The binder covers a surface of the chemotaxis protein CheW made of exposed strands, neighboring loops and the C-terminal tail. Nothing here was measured experimentally; structures and binding effects are computational predictions.

Target sequence: MTLTPSDDSTAAQPEITSQRIERRKRLRQFQTDLADRMQQVREQAGALENRLGFVAGQTRWLLDLMEVGEIVPATTITEVPMTKDWFLGLLNIRGNLVGVVDFARFLGQAPTPIENVSRIVTLSPSLGVNCGLLVTQITGFRDAAHMAPISDETDITGNWVGQRYRDNESQEWSSLRLSSLTQDPRFLHIGL

Starting binder, a helical miniprotein of 64 residues: MTKEETKKLLEVLEKFGDKIDNENDLMFLFSVFFDIMEAQGGYNPELLTQMIKIYKKFKKKQEQ

Folding the sequences together gives this model.
Amino acid sequence: MTLTPSDDSTAAQPEITSQRIERRKRLRQFQTDLADRMQQVREQAGALENRLGFVAGQTRWLLDLMEVGEIVPATTITEVPMTKDWFLGLLNIRGNLVGVVDFARFLGQAPTPIENVSRIVTLSPSLGVNCGLLVTQITGFRDAAHMAPISDETDITGNWVGQRYRDNESQEWSSLRLSSLTQDPRFLHIGL
Amino acid sequence: MTKEETKKLLEVLEKFGDKIDNENDLMFLFSVFFDIMEAQGGYNPELLTQMIKIYKKFKKKQEQ
């Protein structure tokens, strides 16, 4: 009865964090206009834009490395009863408690088998959510400069799907905005 | 919520609760349980009692 810890701190925290991010973005933009002129010149030689590629079920995804925390092998996950089937449970990773989501299952696809190639990709601490995605496999770093952007075909999942690409082998990839995923109520509400 | 389901949830609290050394992880653990209880339509007194015990132990250790 005395424990309702989500009242004050949780409600105030998201608003403050959003204001800080917006101010920081404006300051960085101003500074980059003055200090990063040489970066703009190097864009003529083809900028390398490294993303982390992974497979979940039948789909291929790209993560911004700044949104990624750690990549670890899947180990024994402690199941939590009465949670969504895509919420696999809890795991301690290097002294931090992490909720593990089967991303393919979250997308409505078949469960991800836990095998030697499967990985848990944790979210950067800056995102403020103790979460990791179980993925079928990591495909490696992908250079967005070597992929053709494609349009449309983006509404199969949610507003956290970003720019899509086609690689040199005609495989299609979707950017996954983890910062948007962590704000999606479907992702946040794990109880049954 | 059945007695068996409550027992399993208490085991999860026991497994992780005393090992957590930072408030962020503890609040995350509790948020999982609150989300379950909300989805189930109400409080579970046994779960709440255990969560309060864990929280008090955690705060006591930090006051050292």

The binder's first helix lies along the target's Thr78–Met82 loop, while its second crosses the strands around Leu97 and reaches the tail, His189–Leu192. All mutations are in the binder, and the starting design is the first running best.

## Design 1

Problem: What follows from Leu9→His with Lys19→Glu?

Solution: Predicted affinity falls sharply. Leu9 rests against target Pro81, but His9 finds no lasting partner, and the binder shifts, losing other first-helix contacts with that loop. Position 19 has no steady contact before or after, and neither mutation can be blamed alone.

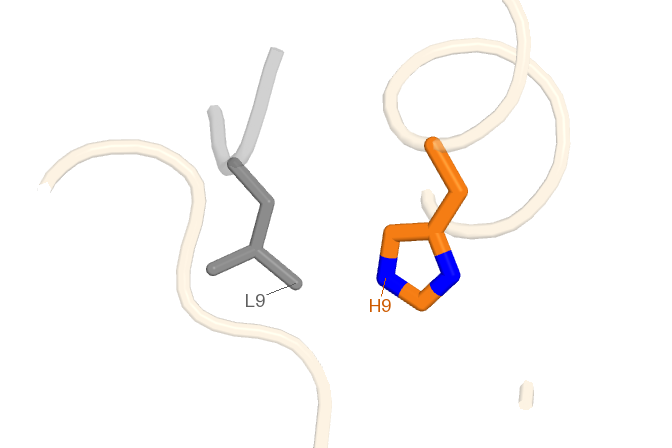
Leu9→His, with the old binder overlaid on the new pose, old side chain gray and new orange; target residues, blue in other close-ups, are too distant to appear. In every panel, a dashed line is a polar contact in that particular model; the text follows the consensus of the predictions, so the two can differ.

## Design 2

Problem: How do Glu5→Arg and Ala39→Val fare?

Solution: The calculation strongly disfavors them. Position 5 still meets target Met82, and position 39 target Gly191 and Leu192, but the pose moves. Branched valine may fit poorly against the tail, though the contacts do not settle the cause.

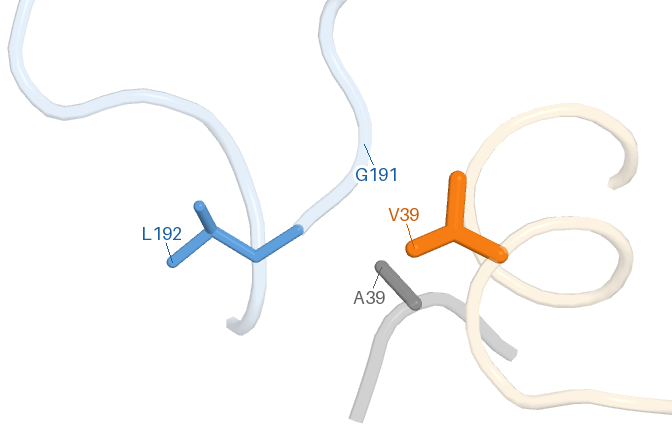
Ala39→Val beside target Gly191 and Leu192.

## Design 3

Problem: What do Asp25→Asn and Ala39→Ser do in the second helix?

Solution: The design is predicted to bind more tightly and becomes the running best, carrying both mutations forward. Asn25 keeps the hydrogen bond to the backbone of target Leu97 and trades one with Asn130 for one with the Gly95 backbone. Ser39 adds a bond to the target's Gly191 backbone, and in the shifted pose binder Asp35 gains one to target His189. Both new side chains can donate hydrogen bonds, which plausibly suits exposed backbone.

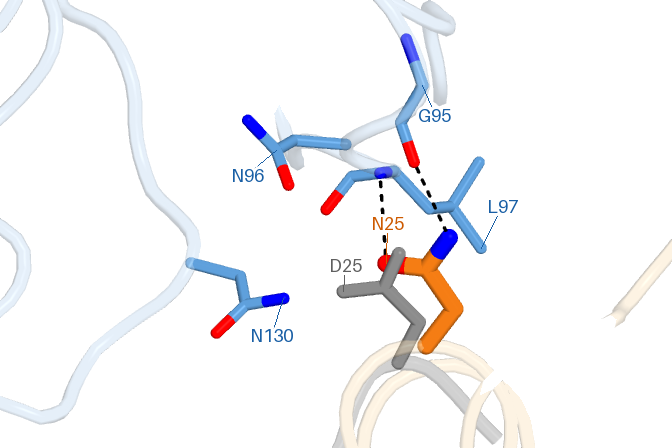
Asp25→Asn among target Gly95, Asn96, Leu97 and Asn130.

## Design 4

Problem: How does Val12→Leu with Asp35→Ala compare?

Solution: It scores far below the running best. Leu12 reaches target Val80, which valine only grazes. Ala35 still touches target Ile190 but cannot make aspartate's hydrogen bonds to His189 and the tail backbone, the likelier source of the loss.

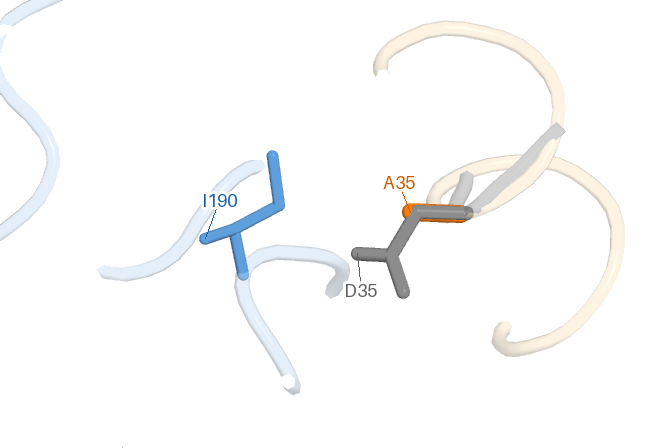
Asp35→Ala by target Ile190, with the old binder overlaid on the new pose.

## Design 5

Problem: What happens with Leu9→His and Val12→Ile?

Solution: Predicted affinity holds about level, and neither is kept. His9 stays against target Pro81 and hydrogen-bonds to its backbone, the larger Ile12 meets target Thr78 and Val80, and binder Phe33 also reaches Val80. Extra contacts need not bring a net gain.

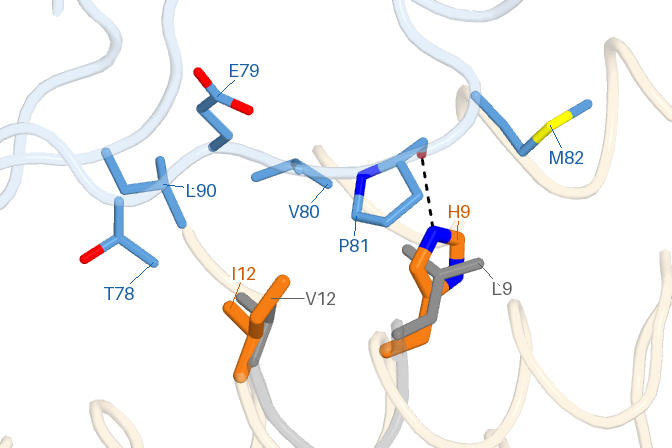
Val12→Ile and Leu9→His along target Thr78–Met82 and Leu90.

## Design 6

Problem: What if Glu5→Asp accompanies Leu9→His?

Solution: The score is much the same, so the running best stands. His9 again bonds to the backbone of target Pro81, and the shorter Asp5 touches Pro81 as well as Met82. Binder Phe33 gains target Val80 while binder Gln40 loses Met82, perhaps an even exchange.

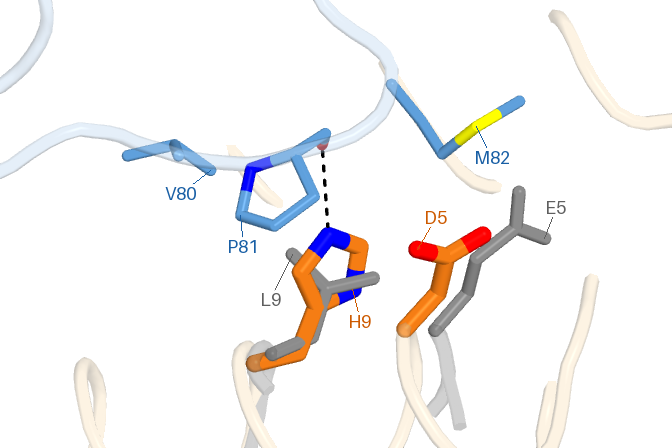
Leu9→His and Glu5→Asp near target Val80, Pro81 and Met82.

## Design 7

Problem: What is the effect of Lys15→Glu with Leu29→Thr?

Solution: Binding is predicted to be much weaker. Position 15 keeps its hydrogen bond to target Thr78 despite the charge reversal. Small, polar Thr29 scarcely reaches target Leu97, so losing leucine's hydrophobic contact is a plausible cause, though charge may also matter.

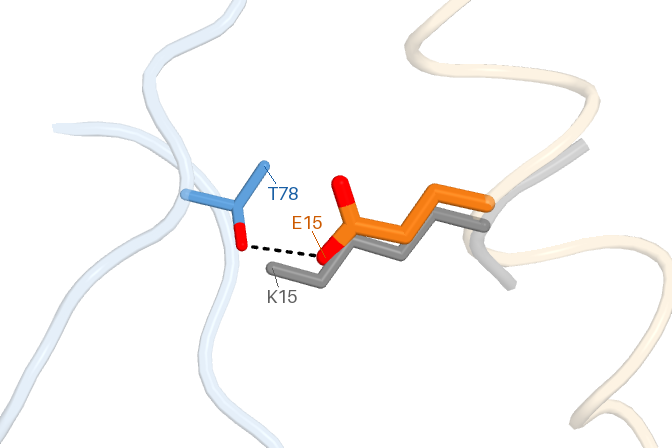
Lys15→Glu beside target Thr78.

## Design 8

Problem: Where do Asn24→Asp and Asn25→Ser leave the design?

Solution: It roughly ties the running best and is set aside. Asp24 loses the hydrogen bond to target Asn130. Ser25 keeps the bond to target Leu97's backbone but not Gly95's, which binder Asn22 takes up, possibly compensating.

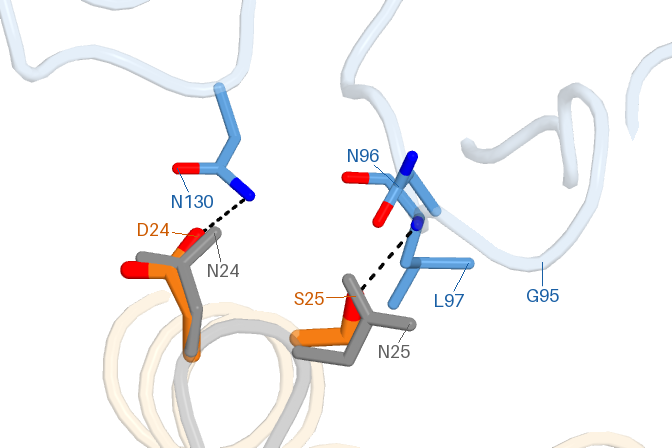
Asn25→Ser and Asn24→Asp with target Gly95–Leu97 and Asn130.

## Design 9

Problem: How does the calculation treat Asn24→Tyr and Val32→Met?

Solution: It disfavors them heavily. Tyr24 leans on target Asn130 without the former hydrogen bond. Met32 extends beyond target Ile190 to Val80, Phe87 and Leu90, while binder Asn25 and Asp35 lose some packing. The added bulk may disturb neighboring contacts.

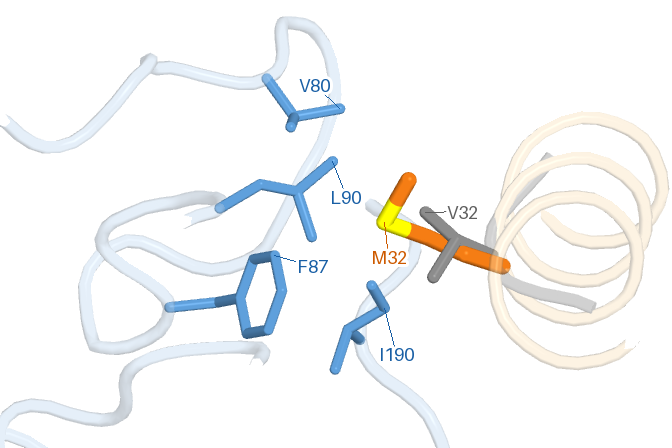
Val32→Met among target Val80, Phe87, Leu90 and Ile190, with the old binder overlaid on the new pose.

## Design 10

Problem: What comes of Glu5→Ala with Asp35→Ile?

Solution: The pair is far inferior by the score. Ala5 retains target Met82. Ile35 lies against target Ile190, but aspartate's hydrogen bonds vanish and binder Ser39 loses target Leu192. Hydrophobic contact seems a poor substitute for polar bonds to the tail.

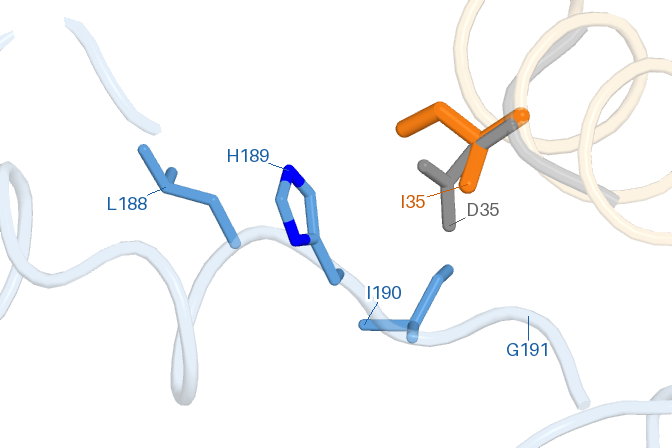
Asp35→Ile beside target Leu188–Gly191.

## Design 11

Problem: How do Glu5→Trp and Phe28→Arg affect the prediction?

Solution: Computed affinity falls steeply. Trp5 adds contact with target Pro81. Arg28 bonds to the backbone of target Asn130 but gives up phenylalanine's contacts with Leu90, Val98 and Gly99. A flexible, charged side chain probably suits this nonpolar strand surface poorly.

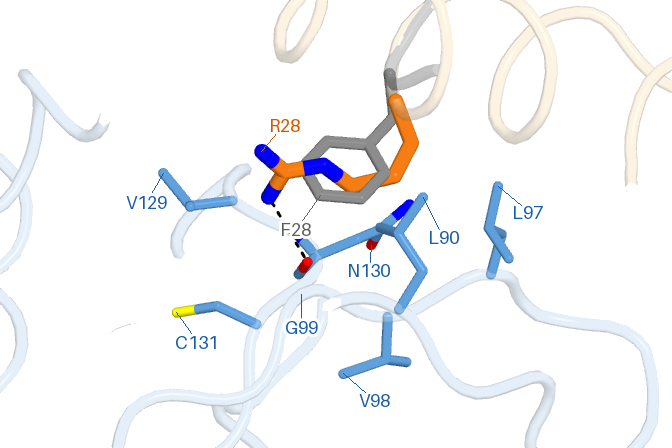
Phe28→Arg with target Leu90, Leu97–Gly99 and Val129–Cys131.

## Design 12

Problem: What results from Leu9→Tyr and Leu29→Ala?

Solution: The design scores far below the running best. The original leucines contact target Pro81 and Leu97, respectively, but the mutant cannot be placed reliably, so its contacts are unknown. Shortening position 29 may contribute, as in design 7.

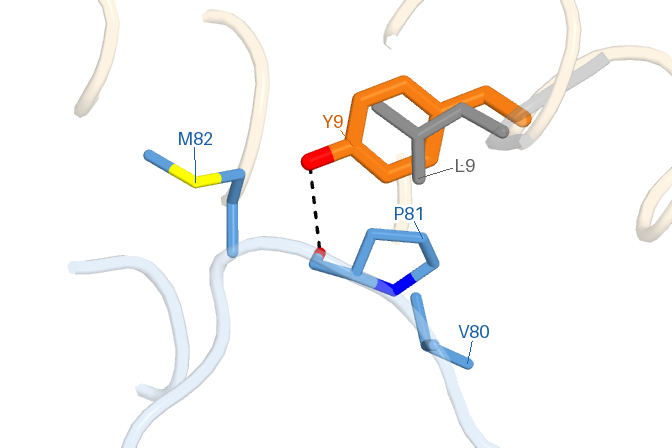
Leu9→Tyr with target Val80, Pro81 and Met82.

## Design 13

Problem: How does Phe28→Leu with Ser39→Asn perform?

Solution: It is predicted to bind more weakly. Leu28 retains target Leu90, Leu97 and Val98 but misses Gly99 and Asn130, and binder Leu29 slips off Leu97. Asn39 keeps the bond to target Gly191 but loses Leu192. Reduced coverage at either site could explain the decline.

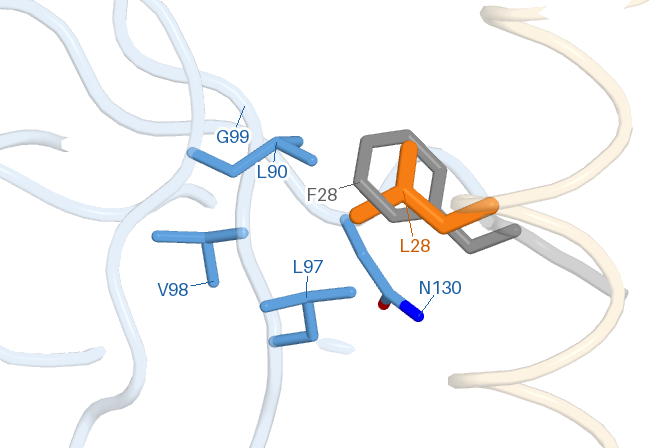
Phe28→Leu against target Leu90, Leu97–Gly99 and Asn130.

## Design 14

Problem: What does pairing Leu9→His with Tyr55→Gln do?

Solution: Predicted affinity falls. His9 adds a bond to target Pro81's backbone and contact with Met82, while position 55 has no stable target contact in either form. The contacts offer no clear explanation; Tyr55, in the third helix, might support the binder's fold.

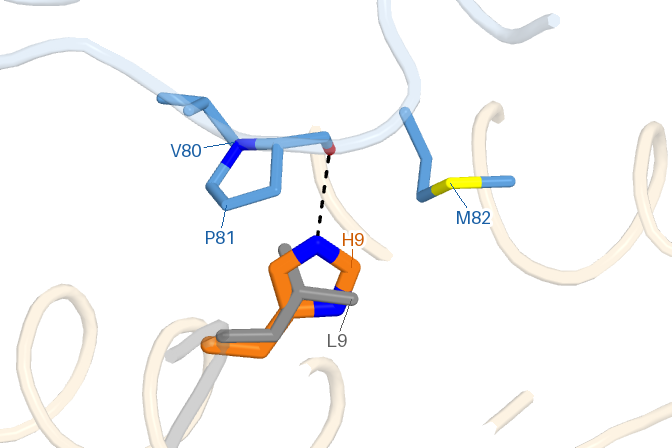
Leu9→His near target Val80, Pro81 and Met82.

## Design 15

Problem: How do Lys15→Asn and Asp35→Ser compare with the running best?

Solution: They are inferior by the score. The shorter Asn15 loses the hydrogen bond to target Thr78. Ser35 still bonds to the backbone of target Gly191 but releases His189 and Ile190, suggesting that a hydroxyl only partly replaces the carboxylate.

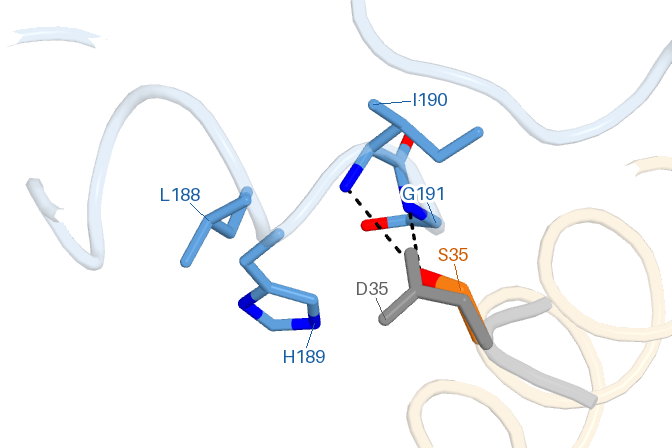
Asp35→Ser beside target Leu188–Gly191.

## Design 16

Problem: What does pairing Leu9→His with Thr49→Glu do?

Solution: Predicted affinity rises, and both mutations enter the running best. His9 hydrogen-bonds to target Pro81's backbone, which leucine's side chain cannot, and lies against Pro81 and Met82. Binder Val12 and Phe33 gain target Thr78 and Val80, respectively, while binder Gln40 leaves Met82. Position 49, in the third helix, has no steady target contact either way, yet other His9 designs bring no gain, so Glu49 may help indirectly.

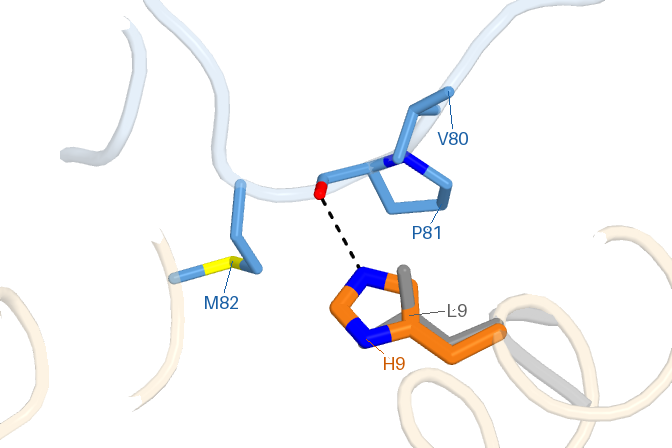
Leu9→His by target Val80, Pro81 and Met82, with the old binder overlaid on the new pose.

## Design 17

Problem: What follows from Gln40→Leu and Tyr43→Thr?

Solution: The calculation has no clear preference, and neither is adopted. Leu40 gives up the bond to target Leu192's backbone and only brushes Met82, while loop position 43 remains without a steady partner. That bond appears dispensable here.

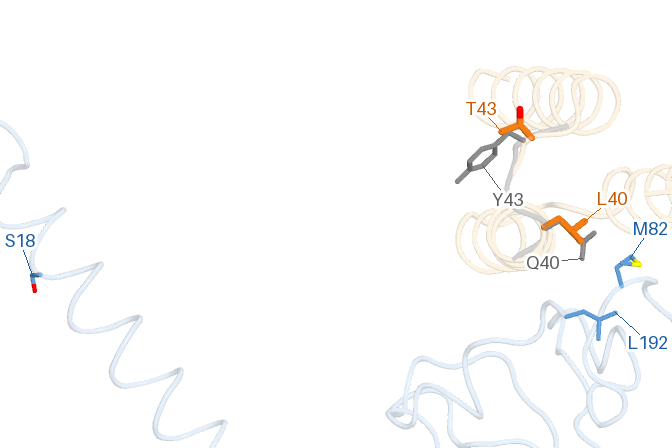
Gln40→Leu and Tyr43→Thr with target Ser18, Met82 and Leu192.

## Design 18

Problem: How do Glu5→Asp and Glu63→Tyr fare?

Solution: Predicted affinity is essentially unchanged, leaving the running best in place. Asp5 preserves both the charge and the contact with target Met82, and position 63 makes no lasting target contact before or after. Binder Val12 loses target Thr78 without evident cost.

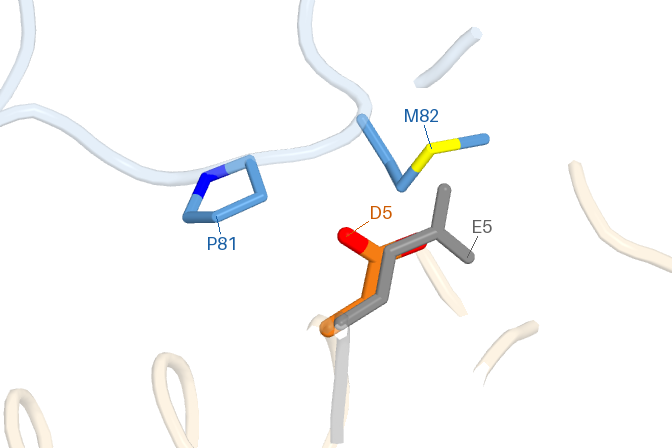
Glu5→Asp beside target Pro81 and Met82.

## The binder and its interface

The best overall is design 16, which scores above the start and has a confidently predicted interface. It carries Leu9→His, Asp25→Asn, Ala39→Ser and Thr49→Glu.

Final sequence: MTKEETKKHLEVLEKFGDKIDNENNLMFLFSVFFDIMESQGGYNPELLEQMIKIYKKFKKKQEQ

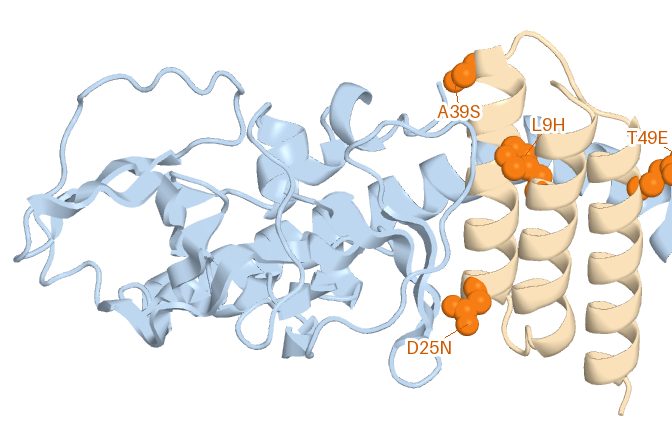
The final complex, with the target pale blue, the binder pale orange and side chains that differ from the start as orange spheres.

Because the mutations come in pairs, preferences at single positions are inferences. On the target's strands, the predictions favor hydrophobic cover: binder Phe28 spreading over target Leu90 and Leu97–Gly99, with binder Leu29 against Leu97. Binder Phe16 shares this patch but is never varied.

Around that patch, they favor hydrogen bonds to exposed target backbone. Binder Asp35 and Ser39 engage the tail, and a small polar residue at 25, asparagine or serine, engages the strand. Binder His9 can bond to the Pro81 loop, though it is favored only alongside Glu49 among the pairings tried.

The predictions tolerate aspartate at binder position 5 and leucine at 40. They disfavor designs that replace Asp35 or Phe28, shorten Leu29, put valine or asparagine at 39, or enlarge 24 and 32 together, even when new contacts appear.